# Fitting a helical minibinder to a TOG array regulator

The target was TOG array regulator of axonemal microtubules protein 1-like, from the fish group Clupeocephala; the sequence used may represent a single domain. The site lay toward its N-terminal end, where a leucine-rich helix led through a polar loop into a helical stretch of mixed hydrophobic and basic residues.

Target sequence: MFLLFYLIGSLLFRHRNTAVRKSAAQHLERLVKVMGSSRLLSGKKDLTERFIHAICCLAVDCALEVRTHARNTLAFLASHPNLIKMVERFVPQRDHITIKDIINKCQCRNV

The binder had 94 residues and met the site with its first and third helices.

Starting binder: MSELERIIDALRRAMNNPRDPRERYRALKRIRRRALRYSRRVRRSIEREVRRAGPEGAEEVRREFLIKYISLVTLADLIYALMRSAARERRASS

The two are predicted to dock like this:
Amino acid sequence: MFLLFYLIGSLLFRHRNTAVRKSAAQHLERLVKVMGSSRLLSGKKDLTERFIHAICCLAVDCALEVRTHARNTLAFLASHPNLIKMVERFVPQRDHITIKDIINKCQCRNV
Amino acid sequence: MSELERIIDALRRAMNNPRDPRERYRALKRIRRRALRYSRRVRRSIEREVRRAGPEGAEEVRREFLIKYISLVTLADLIYALMRSAARERRASS
Repeated sequence: MFLLFYLIGSLLFRHRNTAVRKSAAQHLERLVKVMGSSRLLSGKKDLTERFIHAICCLAVDCALEVRTHARNTLAFLASHPNLIKMVERFVPQRDHITIKDIINKCQCRNV
Repeated sequence: MSELERIIDALRRAMNNPRDPRERYRALKRIRRRALRYSRRVRRSIEREVRRAGPEGAEEVRREFLIKYISLVTLADLIYALMRSAARERRASS
């Protein structure tokens, strides 16, 4: 299970082919929604770090299709109080403003 | 070592070696078939494994196997995207 997140994070989110990056972002969204935010964000630090890094990179991808899936994933996680704390812990400080802005814009309460 | 872990290791090797896009396409196709076969075995076993866990473990076991099943189907779809990328790469080099 967590090996798939590792594969996405190490091989696929920087892939040169946009269709591959879109597929990675789309399937990361699917897996996160099945796993649930509590299980993902309260779990092992190395998994959480790899996930946060991957999703944040995809959320600023140059392709709209990739950004859309990644930002949907952040929107799904935004209701969990630990998301911002995990960003502060695992994302380089220089990117905090950008990522927090994305998360704030993604805080749609289904309305 | 679980079958899922073995499938992911095979995928990692296929992506790093071979360098020939045609050979990579064939390896990816075999791995995708392997993932799909395993997903069907997992799907068929869910109710049996839930029963073995008993009432207090049933929900967690069902969730665990459902996550495994969804992970395998997701992996198969991702491998399909990689196969298409390899096929495009082959045409660009001809």

Every structure and every effect on binding described here was predicted by computation, not measured. In each round a script chose mutations to the baseline, the best design so far. Residues belong to the binder unless marked as the target's.

## The long face of helix 3

Round 1 combined Ile70→Met with Leu82→Thr, and predicted affinity was lower. Ile70 had rested against target Arg30 and Val34, and Leu82 against target Leu12 and Val20. The variant could not be placed reliably, so its contacts were unknown. A more flexible methionine and a smaller, more polar threonine could each have loosened the hydrophobic packing.

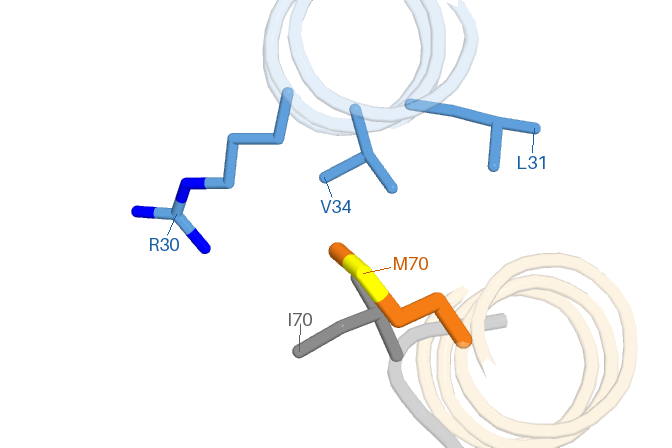
Ile70→Met near target Arg30, Leu31 and Val34, with the old side chain gray, the new one orange and target residues blue. Dashes in these pictures mark polar contacts in a single prediction; the text follows the consensus of the predictions, so the two can differ.

In round 2, Arg63→Trp and Leu78→Tyr weakened the modelled interaction. Replacing Arg63 removed a positive charge near target Arg39, which in principle relieves repulsion. Leu78, however, had been seated among target Leu12, Ser23 and His27, where tyrosine may have been too large. No dependable structure emerged to check this.

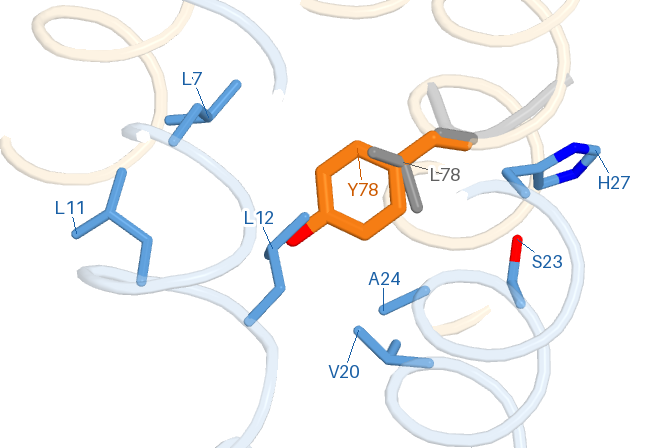
Leu78→Tyr, laid onto the earlier pose, with target Leu7, Leu11, Leu12, Val20, Ser23 and His27.

Round 3 introduced Ile67→Val and Ser71→Ile, leaving predicted affinity about the same. Valine kept the contact with target Met1 and exchanged target Met35 for Val34. Ile71 packed against target Met1 and Leu4, which serine had only grazed. Elsewhere, Met15 reached target Leu12, but Glu60 lost its salt bridge to target Arg39. Gains and losses may have cancelled, and the starting design remained the baseline.

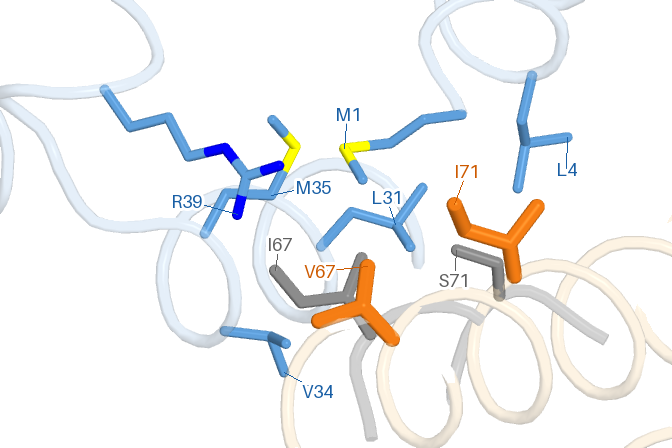
Ile67→Val and Ser71→Ile among target Met1, Leu4, Leu31, Val34, Met35 and Arg39.

With Leu11→Ile and Asp77→Tyr in round 4, the modelled interaction got weaker. Leu11 had touched target Leu7, while Asp77 had lain against target His27 and formed a salt bridge with target Arg30. The variant's placement was uncertain. Neutral tyrosine could not have kept that charge pair, a plausible cost, although the reshaped side chain at 11 may also have mattered.

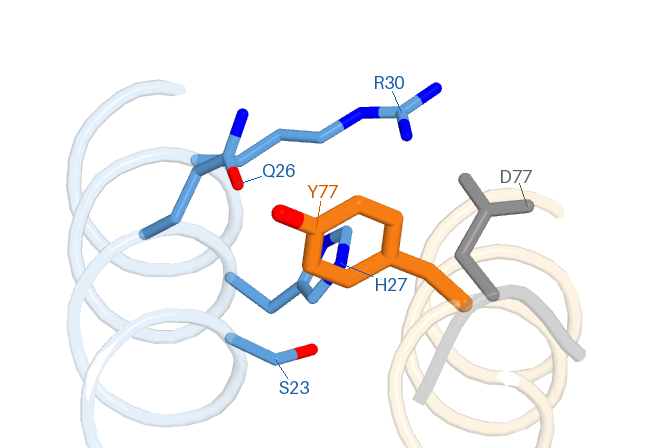
Asp77→Tyr, superimposed on the earlier pose, beside target Ser23, Gln26, His27 and Arg30.

## The target's polar loop and the helix beyond it

Round 5 paired Glu49→Arg with Ser85→Asp, and predicted affinity was higher. Position 49, on helix 2, had no lasting contact with the target before or after. Asp85 preserved serine's hydrogen bond to target Asn17 and added packing against target Asn17 and Val20, while Ser71 settled against target Met1. A carboxylate, being a good hydrogen-bond acceptor, may have suited this basic loop, but an indirect effect of Arg49 could not be excluded. Both mutations entered the baseline.

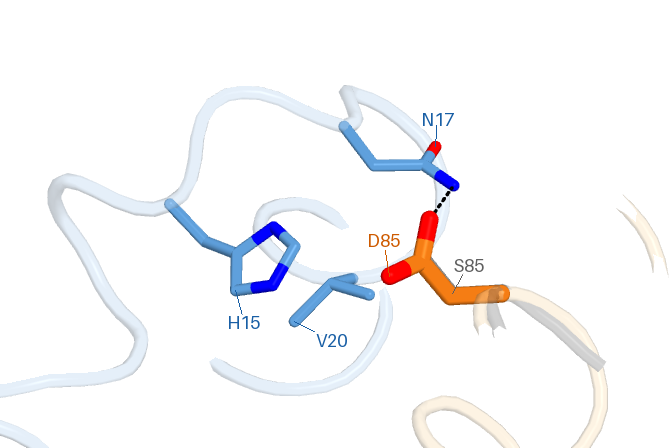
Ser85→Asp beside target His15, Asn17 and Val20.

Ser71→Thr and Ala81→Tyr, in round 6, lowered predicted affinity. Position 71 switched from target Met1 to Leu4. Ala81 had scarcely reached target Val20 and Ser23; tyrosine pressed against that serine, and Asp85 lost its packing on target Val20. The ring may have propped this end of the helix away from the target.

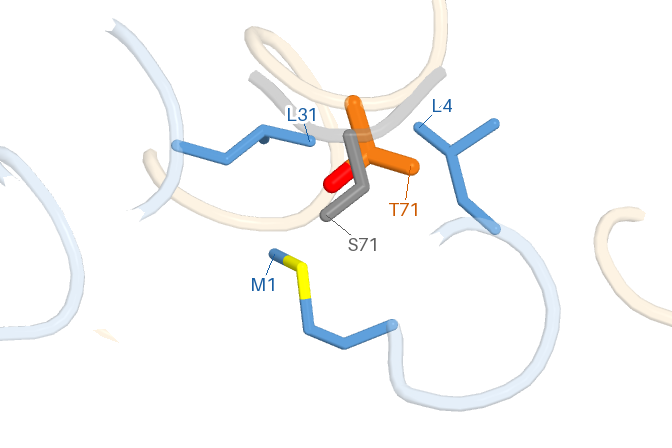
Ser71→Thr with target Met1, Leu4 and Leu31.

Round 7 tried Asp77→Leu and Leu78→Thr, and the modelled interaction became far weaker. The binder adopted a different pose. Position 77 left target His27 and Arg30 for target Met1, Leu4 and Phe5. Whereas Leu78 had packed against target Ile8, Leu12, Ser23 and His27, Thr78 merely brushed target Leu31, Met35 and Phe51. Reversing the polar and hydrophobic pattern of these neighbours probably spoiled their match to the original site.

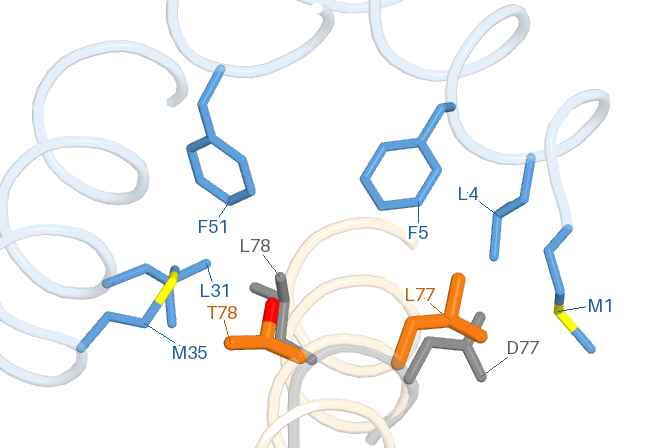
Asp77→Leu and Leu78→Thr, with the old binder laid onto the new pose, near target Met1, Leu4, Phe5, Leu31, Met35 and Phe51.

## Charged flanks and neighbouring packing

In round 8, Glu5→Asp with Ile70→Leu gave lower predicted affinity. Asp5 still touched target Leu3, as glutamate had. Leu70 retained target Val34 but lost target Arg30, and Asp85 slipped off target Val20. Together with round 1, this suggested that isoleucine's shape suited position 70, although neither round changed it alone.

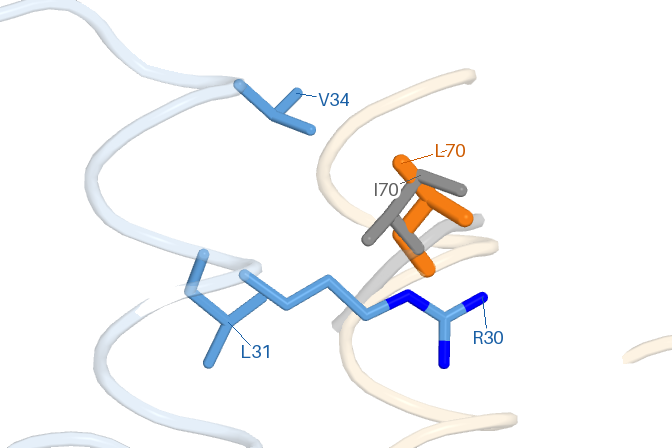
Ile70→Leu near target Arg30, Leu31 and Val34.

Round 9 brought Glu60→Tyr and Asp77→Gln, with essentially no change in the modelled interaction. Tyr60 gave up the salt bridge to target Arg39, but Glu64 took it over. Gln77 stayed against target His27 and, in place of aspartate's salt bridge, hydrogen-bonded to target His27 and Arg30. Both target arginines thus kept polar partners, which may explain the tolerance. Neither mutation was retained.

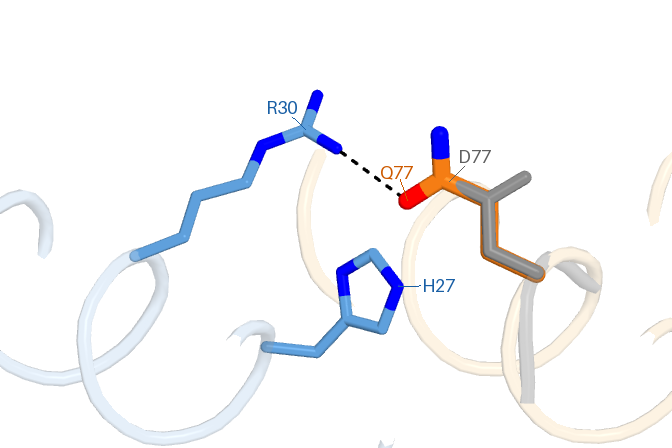
Asp77→Gln with target His27 and Arg30.

After Arg12→Tyr and Ala81→Thr in round 10, predicted affinity stayed roughly level. Arg12 had leaned on target Tyr6; Tyr12 instead packed against target Leu7 and Leu11 and hydrogen-bonded to target Ser10. Thr81 fitted against target Ala19, Val20 and Ser23, hydrogen-bonding to that serine, while Ser71 lost target Met1. The contacts did not explain why this fuller interface brought no gain, and the baseline stood.

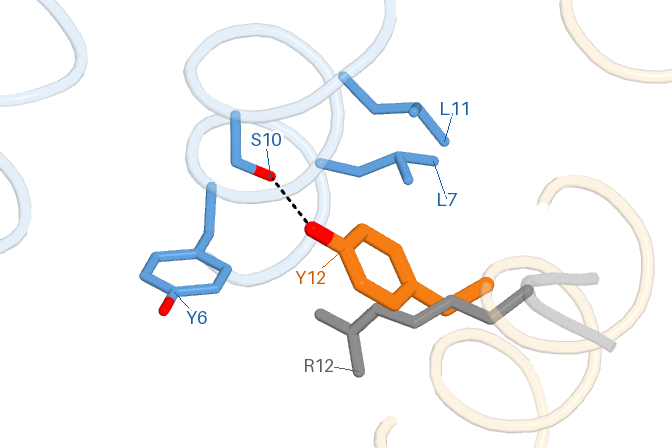
Arg12→Tyr alongside target Tyr6, Leu7, Ser10 and Leu11.

Round 11 joined Leu4→Ile to Asp77→Tyr, and predicted affinity was much lower. Leu4 had made only glancing contact with target Met1, whereas Asp77 had engaged target His27 and Arg30. No trustworthy arrangement was found for the variant. As in round 4, suspicion fell on the bulky, uncharged ring at 77, though it was again accompanied by another mutation.

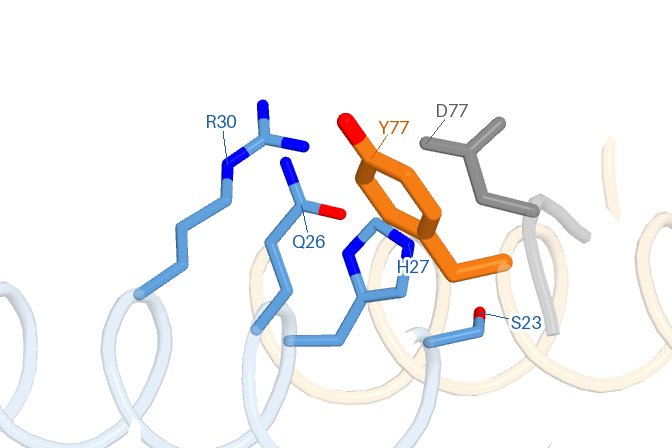
Asp77→Tyr, overlaid on the earlier pose, with target Ser23, Gln26, His27 and Arg30.

## The two ends of the interface

Ala81→Phe and Arg88→Ser made the modelled interaction weaker in round 12. Phe81 packed against target Ser23, and position 88 lost its faint contact with target Asn17. Thr74 gained target Leu4, but Ser71 parted from target Met1, Asp85 left target Val20, and the salt bridge between Asp77 and target Arg30 broke. The resemblance to round 6 suggested that an aromatic ring at 81 disturbed the seating of the helix.

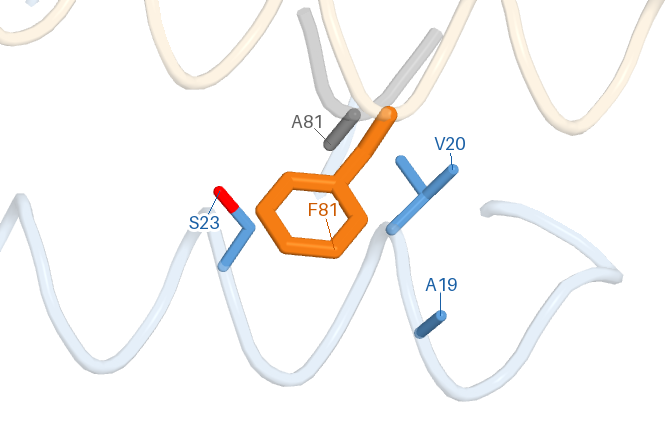
Ala81→Phe facing target Ala19, Val20 and Ser23.

Round 13 tested Leu4→Phe and Glu64→Asp, and predicted affinity was little changed. Phe4 rested on target Leu3, whereas leucine had only skimmed target Met1. Asp64, at a previously unengaged position, replaced Glu60 as the partner of target Arg39. Thr74 gained target Leu4 as Ser71 lost target Met1. These looked like even trades, and the mutations were not carried forward.

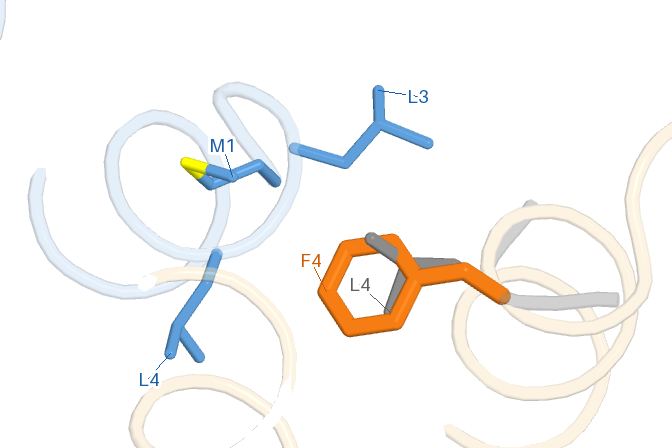
Leu4→Phe near target Met1, Leu3 and Leu4.

## The middle and C-terminal turns of helix 3

In round 14, Thr74→Pro and Asp85→Arg greatly weakened the modelled interaction. Thr74 had packed against target His27 and Leu31, and Asp85 against target Asn17 and Val20; the new complex was too uncertain to read. Proline lacks a backbone amide hydrogen and may have distorted the helix, while arginine brought a long, positive side chain to a basic loop. Either could have accounted for the loss.

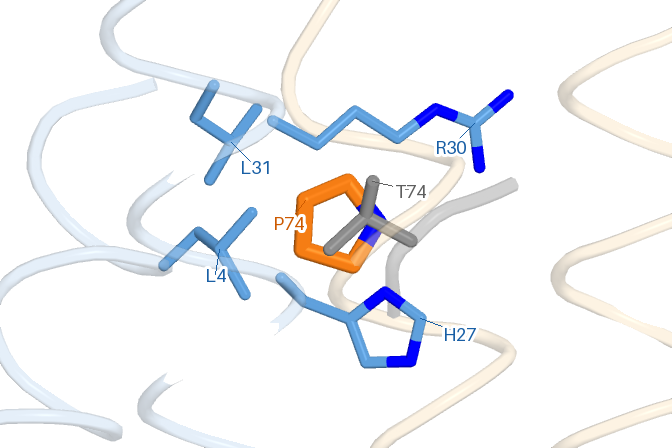
Thr74→Pro, laid onto the earlier pose, among target Leu4, His27, Arg30 and Leu31.

Round 15 combined Ser71→Thr with Leu78→Ile, and predicted affinity was far higher. The binder shifted on the target. Ile78 kept target Leu12 and Ser23, released target Ile8 and His27, and reached target Val20. Thr71 left target Met1 and only lightly touched target Leu4 and His27. New packing joined Ile8 to target Leu7, Arg63 to target Val34, and Ile67 to target Leu31. Meanwhile Leu11 lost target Leu7, Ile70 lost target Val34, and Glu60 lost its salt bridge to target Arg39.

Isoleucine branches closer to the backbone than leucine and may have let the helix settle into a better fit. Thr71 had also appeared in round 6 without a gain, but beside a different mutation, so the credit could not be divided. Both mutations joined the baseline.

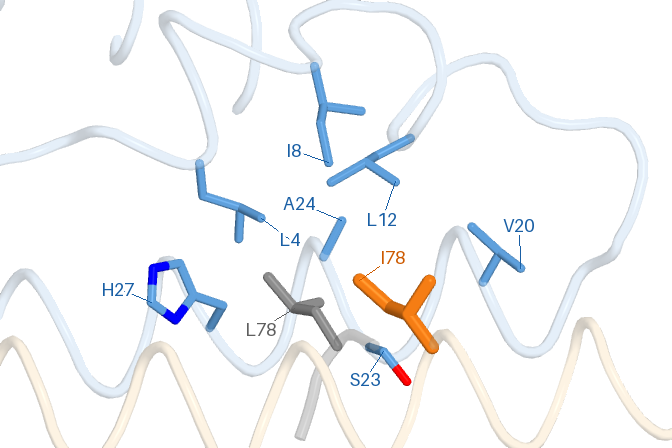
Leu78→Ile among target Leu4, Ile8, Leu12, Val20, Ser23, Ala24 and His27.

With Glu5→Asp and Leu82→Ile in round 16, the modelled interaction got much weaker. Glu5 had contacted target Leu3, and Leu82 target Val20; the variant had no well-defined placement. Shortening residue 5 echoed round 8, and a β-branched residue at 82 echoed round 1, so either might have compromised the fit.

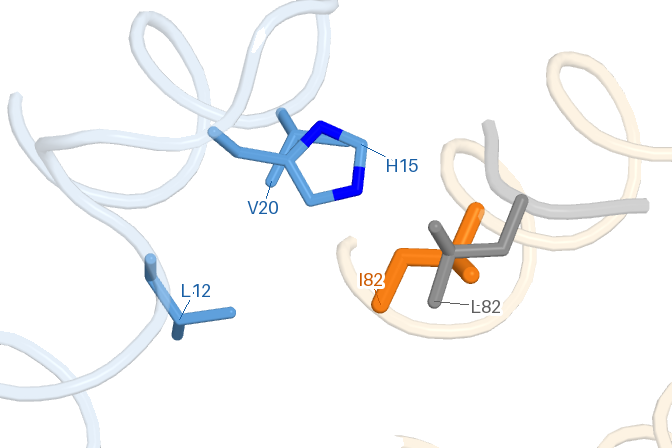
Leu82→Ile beside target Leu12, His15 and Val20.

## The interface as a whole

The best design came from round 15. It carried Glu49→Arg, Ser71→Thr, Leu78→Ile and Ser85→Asp, with a confidently modelled interface and far higher predicted affinity than the start.

Final binder: MSELERIIDALRRAMNNPRDPRERYRALKRIRRRALRYSRRVRRSIERRVRRAGPEGAEEVRREFLIKYITLVTLADIIYALMRDAARERRASS

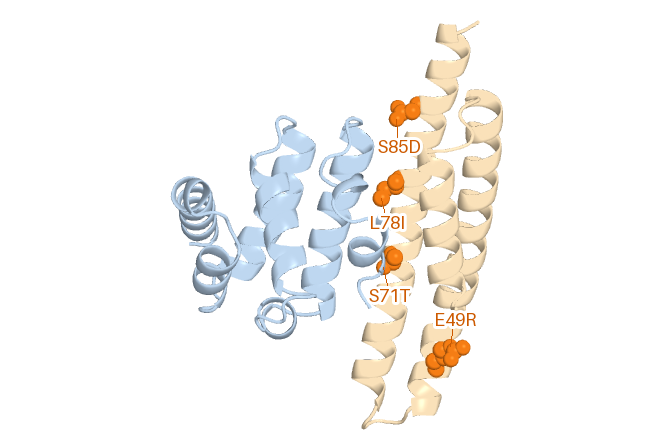
The whole final complex, with the target pale blue, the binder pale orange and side chains that differ from the start as orange spheres.

The predictions favored an aliphatic stripe along helix 3: Ile67 against target Met1, Leu31, Val34 and Met35; Ile70 against target His27 and Arg30; Leu75 against target Leu4; Ile78 against target Leu12, Val20 and Ser23; and Leu82 against target Val20. From helix 1, Leu4, Glu5, Ile8, Arg12 and Met15 covered the target's leucine-rich helix. Polar partners completed the fit, with Thr74 hydrogen-bonded to target His27, Asp85 to target Asn17, and Glu89 paired with target Arg16.

They also favored a small residue at 81 and aspartate or glutamine at 77, although Asp77 was not among the final contacts. Because mutations came in pairs, the choices to avoid remained inferences: aromatic rings at 77, 78 or 81, leucine at 77, threonine at 78, methionine or leucine at 70, β-branching at 82, aspartate at 5, proline at 74 and arginine at 85. Along the hydrophobic stripe, predicted affinity appeared to depend on each side chain's shape as well as its nonpolar character.